# A helical minibinder against flagellin

A phenylalanine on one helix of flagellin, the protein that builds the bacterial flagellar filament, sits where both helices of a 69-residue minibinder can reach it. Around it lie nonpolar side chains and a row of polar amides.

Target sequence: MPLRIGTNVTSLYVQRKLGIAQERGAHAMQALASGQRIVTAADDAAGFAIAENLRGKAVGLGRARQNAEHGISLIQVAEGGLSEQNNILIRMRELAVQAASDGISDEERGFLDKEFSLLEEEFDRISKSTTFGSSKLLEGTGQSFEFHVGAESSSSNTIALKLDADSSASTMGVTGLSIGDKDEAVGNLETLDSAIQKLAGIRAGFGALQSRFQFAINNLDQQVENIQAARSRIVDADVAKETSELAQSQILQQFGTAVLAQANTAATSALRLIS

Starting binder sequence: MTPEELQEKFLRRLGAIFMEKKRQLDELIESGEATADSLMRLFMAFQDDLNEATWDYLDEIEEWARRHH

Here is the predicted structure of the unmutated complex.
Amino acid sequence: MPLRIGTNVTSLYVQRKLGIAQERGAHAMQALASGQRIVTAADDAAGFAIAENLRGKAVGLGRARQNAEHGISLIQVAEGGLSEQNNILIRMRELAVQAASDGISDEERGFLDKEFSLLEEEFDRISKSTTFGSSKLLEGTGQSFEFHVGAESSSSNTIALKLDADSSASTMGVTGLSIGDKDEAVGNLETLDSAIQKLAGIRAGFGALQSRFQFAINNLDQQVENIQAARSRIVDADVAKETSELAQSQILQQFGTAVLAQANTAATSALRLIS
Amino acid sequence: MTPEELQEKFLRRLGAIFMEKKRQLDELIESGEATADSLMRLFMAFQDDLNEATWDYLDEIEEWARRHH
Repeated sequence: MPLRIGTNVTSLYVQRKLGIAQERGAHAMQALASGQRIVTAADDAAGFAIAENLRGKAVGLGRARQNAEHGISLIQVAEGGLSEQNNILIRMRELAVQAASDGISDEERGFLDKEFSLLEEEFDRISKSTTFGSSKLLEGTGQSFEFHVGAESSSSNTIALKLDADSSASTMGVTGLSIGDKDEAVGNLETLDSAIQKLAGIRAGFGALQSRFQFAINNLDQQVENIQAARSRIVDADVAKETSELAQSQILQQFGTAVLAQANTAATSALRLIS
Repeated sequence: MTPEELQEKFLRRLGAIFMEKKRQLDELIESGEATADSLMRLFMAFQDDLNEATWDYLDEIEEWARRHH
């Protein structure tokens, strides 16, 4: 039965070709089951050459995975600051609603306004104190990072992150707001709602970057699996040359499996990028 | 192009990469040049081609999303 990765015509073509390879491999496997043995000096030398090649690749893939994890950590720190800022805006809005009432005294409104001002200061402080290492994440510095998430040093597999987001009180439009007057409190509700929406936009941007880093990790993990499976098949095939039909079929199966895995991983990531 | 059309383009590219590498595999075996080393190099190049196609596709999807927010 062919593996499915969608209803697309090209997907069905690849699935059909994989199915043919799997069937041929199954027939050859039955011919080999009765006592194959693998011991030669040439097999040992080939195994050493493959092992050295794979060791270099494994180090590169491991480093790339760590780089992607560092990107996610940076984003999680930024999201933590933004989440706290969102909570502050919601509290400021609650105070503005209370202050918009004729049912409280001017003295009570003054107390609400004092808390409101302290929350504005805390909101702005978070934008300035949210850091990753020495980098300010929420001040719109324009600082750029490139995360190399591929095994090759010259790989096009990089994720660029530019620190364009600015969640300061000034940029969010909440600097100098007051709720000490009923009419000001009423007017500030729309301003606070706008700030909440702006903050959500910033959070959505970081969410998209996190999805891209998560794809990189999943893709690297898939590459490791594909390469390790191919190594297993190829090493076995090299020492069993008289059974080359089985080796060819198993190697071709691994090619097809890698295509389907890549297609599935990419489809999942594309859906996250659209949403 | 729509996201569906971009996905079709991507899957056609994957199919083409698979068929080309199958052809190269057949050549290595037929010429007697198939060794563990040559087959691993072929597979690593294959994985690189798949990875490149995948990132190109995601870049195209991101571009579409940016235009249609």

That phenylalanine is target F255, met by F18 and K21 of the binder's first helix and L42 and F46 of its second. All structures and outcomes here are computed, by modelling and comparing interfaces, and none is measured. Each variant is built on and compared with the reference, the best design so far, which at first is the starting binder.

## The F255 patch and the neighbouring amides

Predicted binding by the F18I and Q47V variant trails far behind that of the reference. Binder F18 normally covers target L252, F255, G256 and V259, while binder Q47 hydrogen-bonds to target N226 and Q262. Isoleucine has less reach than the ring, and valine cannot make those bonds. Either could matter, but the variant has no reliable modelled position in which to check.

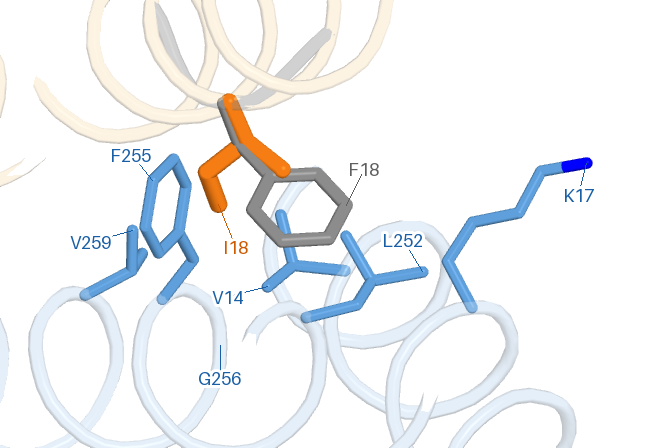
F18I overlaid on the reference pose near target L252, F255 and V259, with the old side chain gray, the new one orange and target residues blue. The close-ups each come from a single predicted structure, whose polar contacts are dashed; the text counts only contacts that most of the models share.

After Q47H and T54W, the binder is expected to hold the target more loosely than the reference does. Binder T54 rests against target F215 and hydrogen-bonds to Q262. The new placement is uncertain, but tryptophan may crowd this spot, and histidine may not reproduce the bonds of binder Q47.

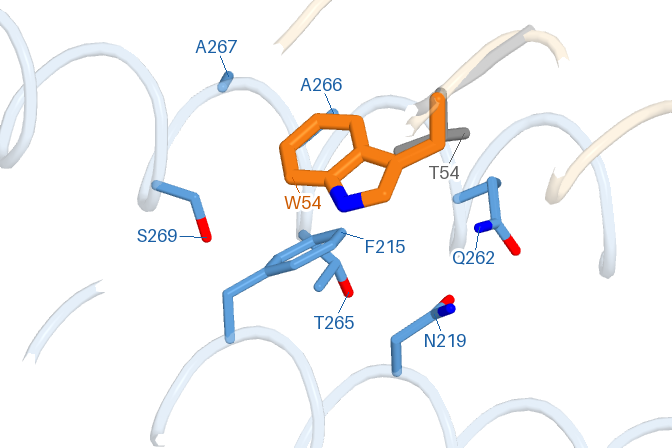
T54W overlaid on the reference pose, with target F215, N219, Q262 and A266.

Applied together, F46K and Y57V are predicted to be highly detrimental to binding. In the reference, binder F46 contacts target F255 and V259, and binder Y57 lies over target A266 and A270. No dependable complex emerges, perhaps because one nonpolar patch receives a charge while the other loses its cover.

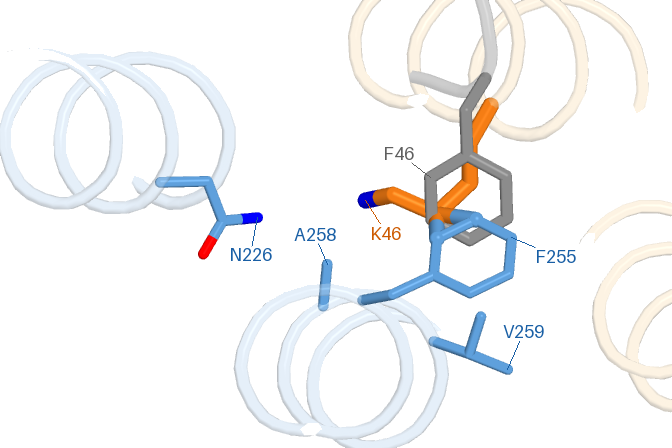
F46K beside target F255, A258 and V259.

With L14I, F43M, L50F and L58S, modelled binding drops steeply. Binder L14 and L50 both meet target V259, binder F43 sits among target I227, A230 and F255, and binder L58 touches target F215 and L273. These mutations reshape nonpolar contacts all along the interface, and without a trustworthy structure the loss cannot be assigned to any one.

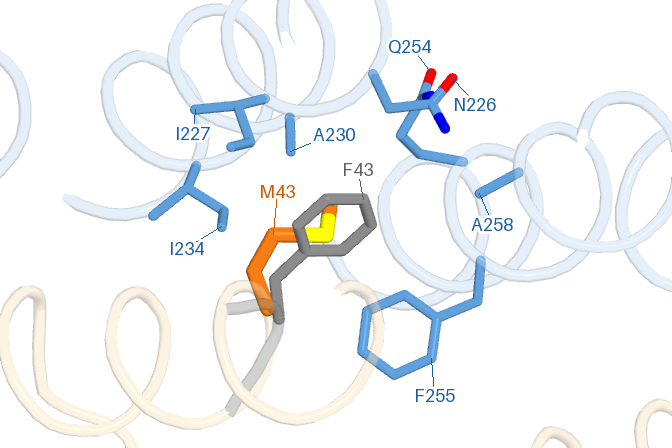
F43M overlaid on the reference pose, among target I227, A230, Q254 and F255.

## The flanks around target I234 and R212

The combination of M40F, F46I, T54Q and E62W is computed to be unfavorable for binding. Binder M40 normally lies against target I50, A230, R231 and I234, and binder E62 forms a salt bridge with target R212. The variant's contacts are unresolved. Losing that charge is one plausible cost, as are altered shapes at binder positions 40, 46 and 54.

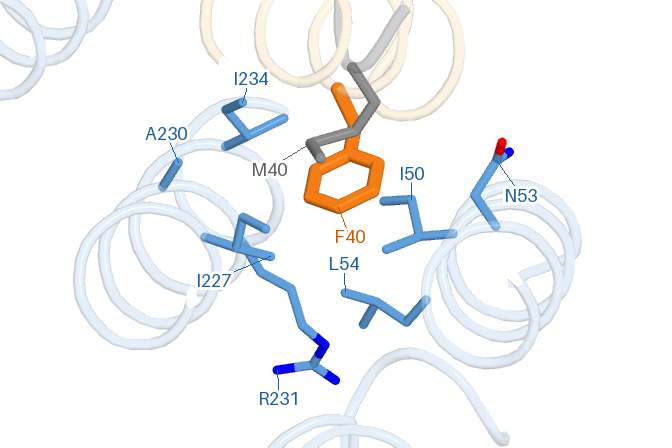
M40F near target I50, L54, R231 and I234.

Predicted binding by the R12K and W55R variant resembles that of the reference, which stays in place. Binder position 12 only grazes target T10 with either residue. Binder W55 spreads over target V149, N157, I159, R212, F215 and A216, whereas the arginine hydrogen-bonds to target S156 and N157. These polar bonds, along with shifted packing by binder M40 and M44, may offset the lost ring.

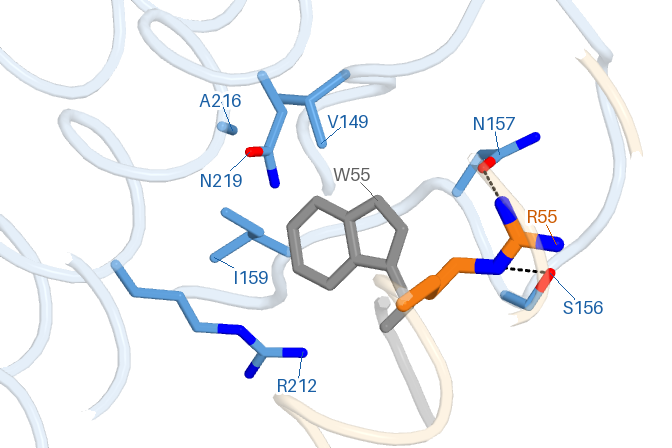
W55R with target V149, S156, N157, I159 and R212.

## The target surface from L252 to V259

After G15L, F18N, K21E and A36Q, the binder is predicted to grip far more loosely than the reference. Binder G15 has no lasting target contact, binder A36 touches target I50, and binder F18 and K21 both lean on target F255. The variant cannot be placed with confidence, but an amide and a carboxylate are probably poor partners for that aromatic ring.

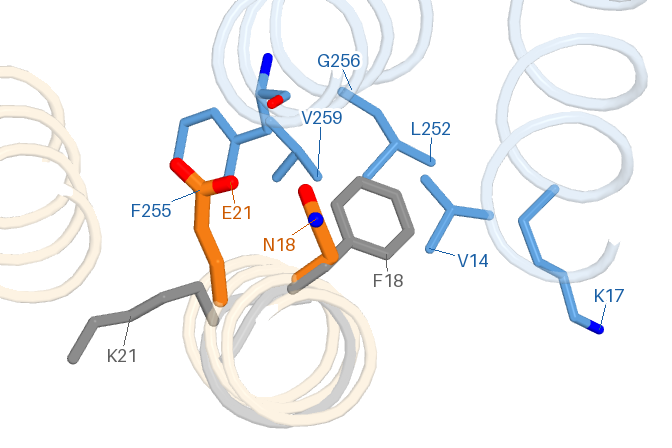
F18N and K21E overlaid on the reference pose, near target K17, L252 and F255.

Applied to the reference, G15A, F18W, F43W and E62D are predicted to be detrimental. Both binder phenylalanines contact target F255, and their replacements stay aromatic but need more room. Aspartate also shortens the reach toward target R212. Crowding and a strained salt bridge remain guesses, since the bound arrangement is uncertain.

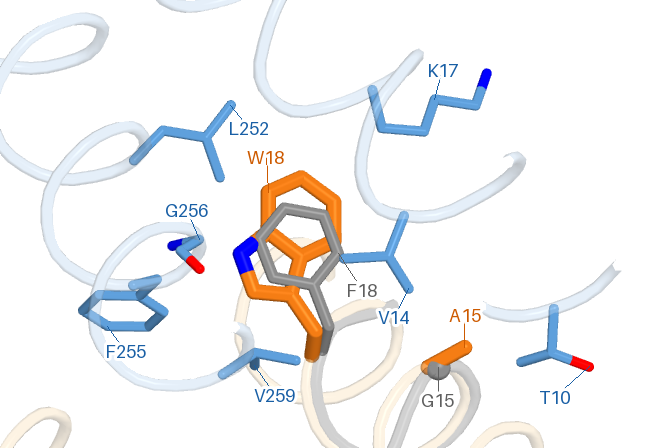
F18W and G15A overlaid on the reference pose, with target T10, V14, F255 and G256.

With F18Y, L42Y, N51Q and I61W, computed binding falls sharply. Binder F18 and L42 flank target F255, binder N51 hydrogen-bonds to target N157, N219 and Q223, and binder I61 meets target A270, L273 and I274. Every replacement is larger, which may spoil a close fit, although no reliable structure shows where.

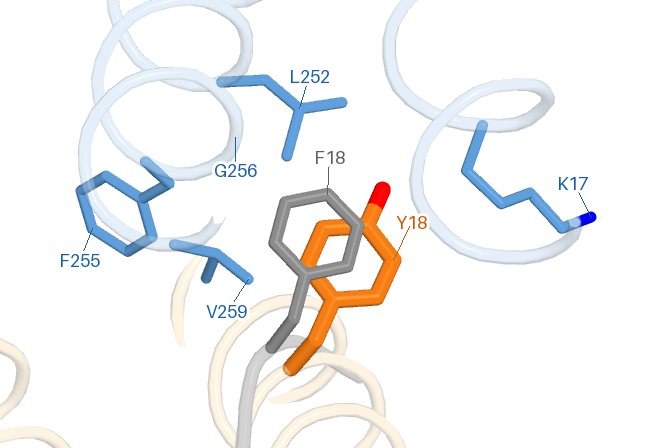
F18Y overlaid on the reference pose, beside target L252, F255, G256 and V259.

Together, E8L, F18M, L50Q and D59Y are strongly unfavorable for predicted binding. Binder E8 makes no consistent target contact. The other mutations remove a ring beside target F255, put an amide against target A258 and V259, and give up a salt bridge to target R212. The geometry is again unresolved. Each replacement of binder F18 so far accompanies a loss, suggesting that phenylalanine fits best, though it has never changed alone.

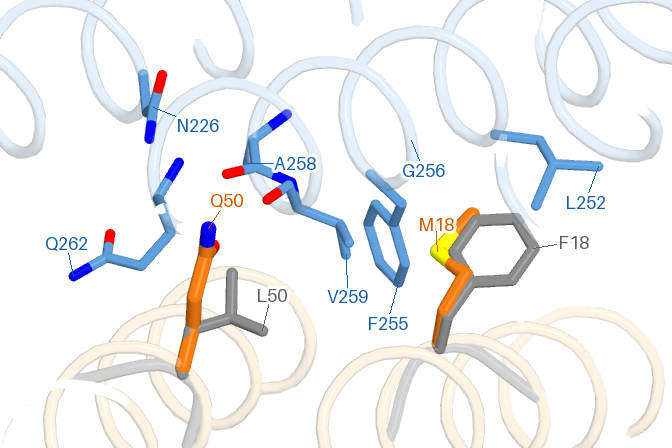
F18M and L50Q overlaid on the reference pose, with target F255, A258, V259 and Q262.

## The binder's turn and the adjoining helix faces

Predicted binding by the A36P and F46L variant surpasses that of the reference, and both mutations carry forward. Binder position 36 gives up target I50 and only brushes I234, while binder L46 keeps target F255 but loses V259. Binder M44 shifts from target N53 to K57 and I227. These contacts do not readily explain the gain. Proline often suits the start of a helix, so it may steady the binder's second one.

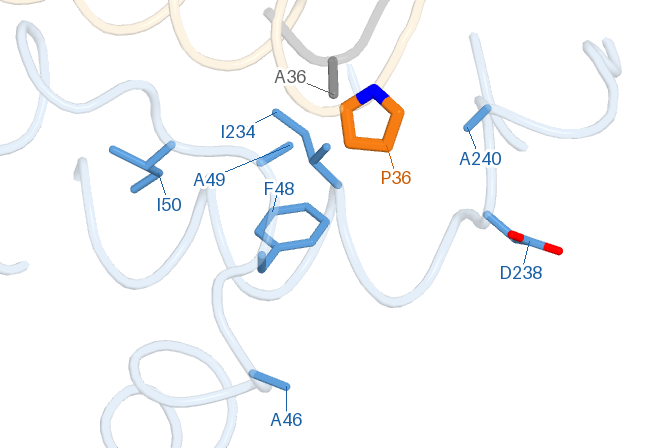
A36P near target I50, I234 and D238.

After L25W and F43Y, the modelled binder holds on more loosely than the new reference does. Binder W25 keeps target I251 and trades L252 for Q248 and F255. Binder Y43 hydrogen-bonds to target Q254 and the backbone of N226, but loses I227. Nearby, binder L39 loses target I234. The new bonds may not repay the cost of burying a hydroxyl, or the tryptophan may disturb its neighbours.

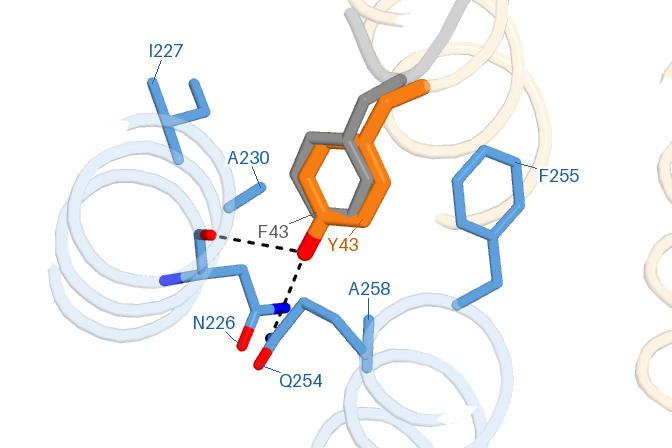
F43Y among target N226, I227, Q254 and F255.

Applied to this binder, I29F and L46F are predicted to be beneficial, and the variant becomes the reference. Where binder I29 touches only target Q248, F29 also reaches target V239, A247 and I251. The restored binder F46 regains target V259. Both rings cover more nonpolar surface, so either may contribute.

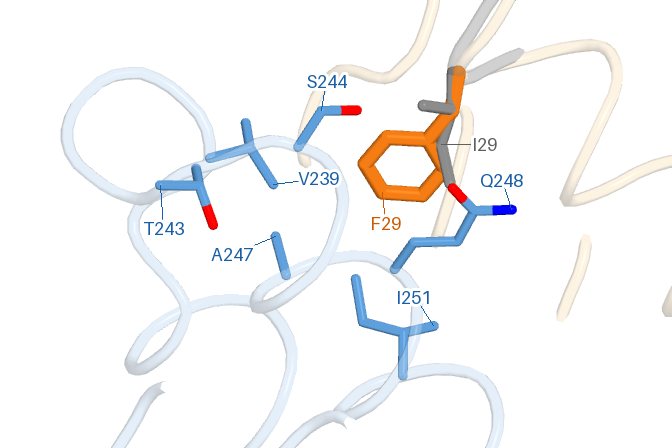
I29F with target V239, A247, Q248 and I251.

## The second helix against target F215 and Q262

With P3V, F46Y, T54S and L58Y, modelled binding rises, and all four enter the reference. Binder V3 keeps the contact with target I274. Binder Y46 stays against target F255 and hydrogen-bonds to its backbone, though it loses V259. Binder S54 keeps the bond to target Q262 but no longer touches F215. Binder Y58 retains target F215, S269 and L273, trades A270 for R212, and bonds to the backbone of S211. The tyrosines may help by adding hydrogen bonds to nonpolar packing, but their share is not isolated.

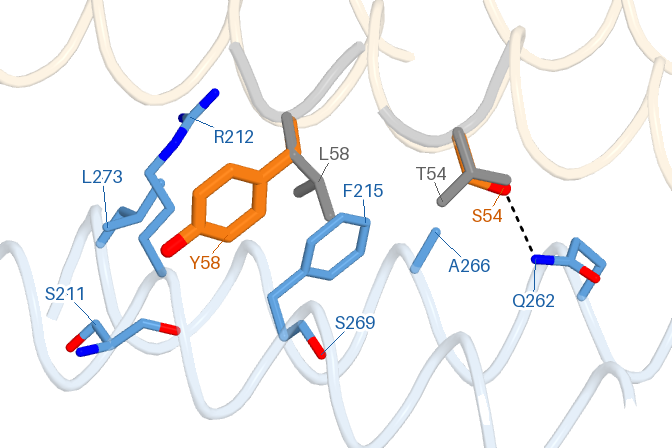
L58Y and T54S with target S211, R212, F215 and Q262.

The set V3M, N51T, S54L and D59Q is predicted to be very unfavorable for binding. Binder M3 loses steady contact with target I274, and binder T51 touches target Q223 without the former bonds to it and N219. Binder L54 meets target F215 and N219 but cannot bond to Q262, and binder Q59 forfeits the salt bridge to target R212. The added nonpolar contact apparently does not compensate for the missing polar links.

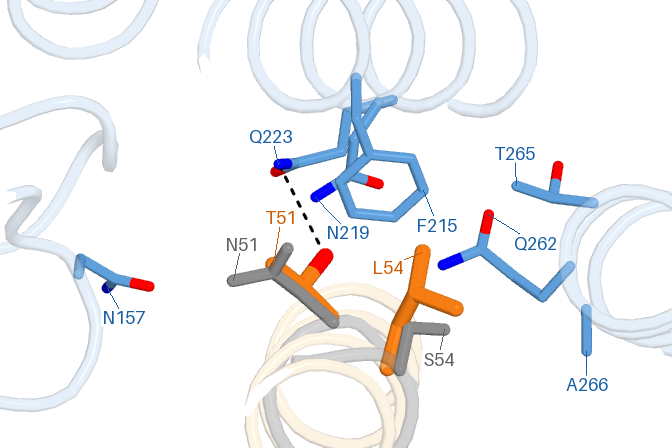
S54L and N51T near target F215, N219, Q223 and Q262.

Computed binding by the L39R and S54D variant falls far short of the reference, and the binder shifts on the target. Binder R39 keeps target I251 but loses I234. Binder D54 only skims target Q262 and A266, without serine's hydrogen bond. Both mutations put charge against uncharged surfaces, where shedding water is probably costly.

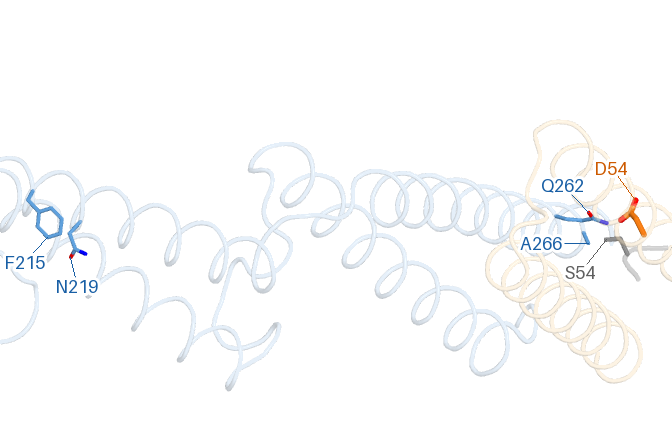
S54D beside target F215, N219, Q262 and A266.

## The whole interface

The best design overall comes from the P3V, F46Y, T54S and L58Y variant, which also inherits I29F and A36P. It is predicted to bind far better than the starting binder, with a confidently modelled interface.

Final binder sequence: MTVEELQEKFLRRLGAIFMEKKRQLDELFESGEATPDSLMRLFMAYQDDLNEASWDYYDEIEEWARRHH

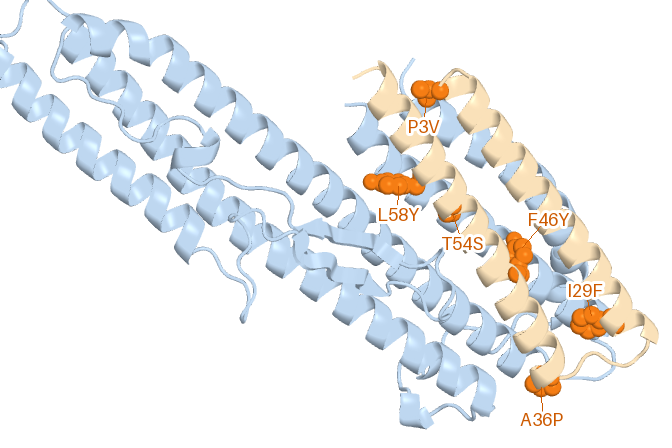
The final complex, with the target pale blue, the binder pale orange and side chains that differ from the start as orange spheres.

The predictions favor a nonpolar core around target F255, although the mutations come in groups and each positional preference is an inference. That core has phenylalanine at binder positions 18 and 43 and leucine at 39 and 50. Binder position 46 is more permissive, with leucine, phenylalanine and tyrosine each appearing in an improved variant. Toward the ends, the favored binder places F29 over target A247 to I251, keeps proline at 36, and sets Y58 against target F215, within reach of the S211 backbone.

The polar stretch favors matched partners: binder Q47 and N51 for target N219, Q223, N226 and Q262, a small serine or threonine at binder 54 for target Q262, and acidic residues at binder 59 and 62 for target R212. Binder W55 appears replaceable by arginine despite its broad contact. The predictions argue against charge at binder 39, 46 or 54, bulk at 54, removing the hydrogen-bonding amides, and exchanging F18 or F43 even for another aromatic residue.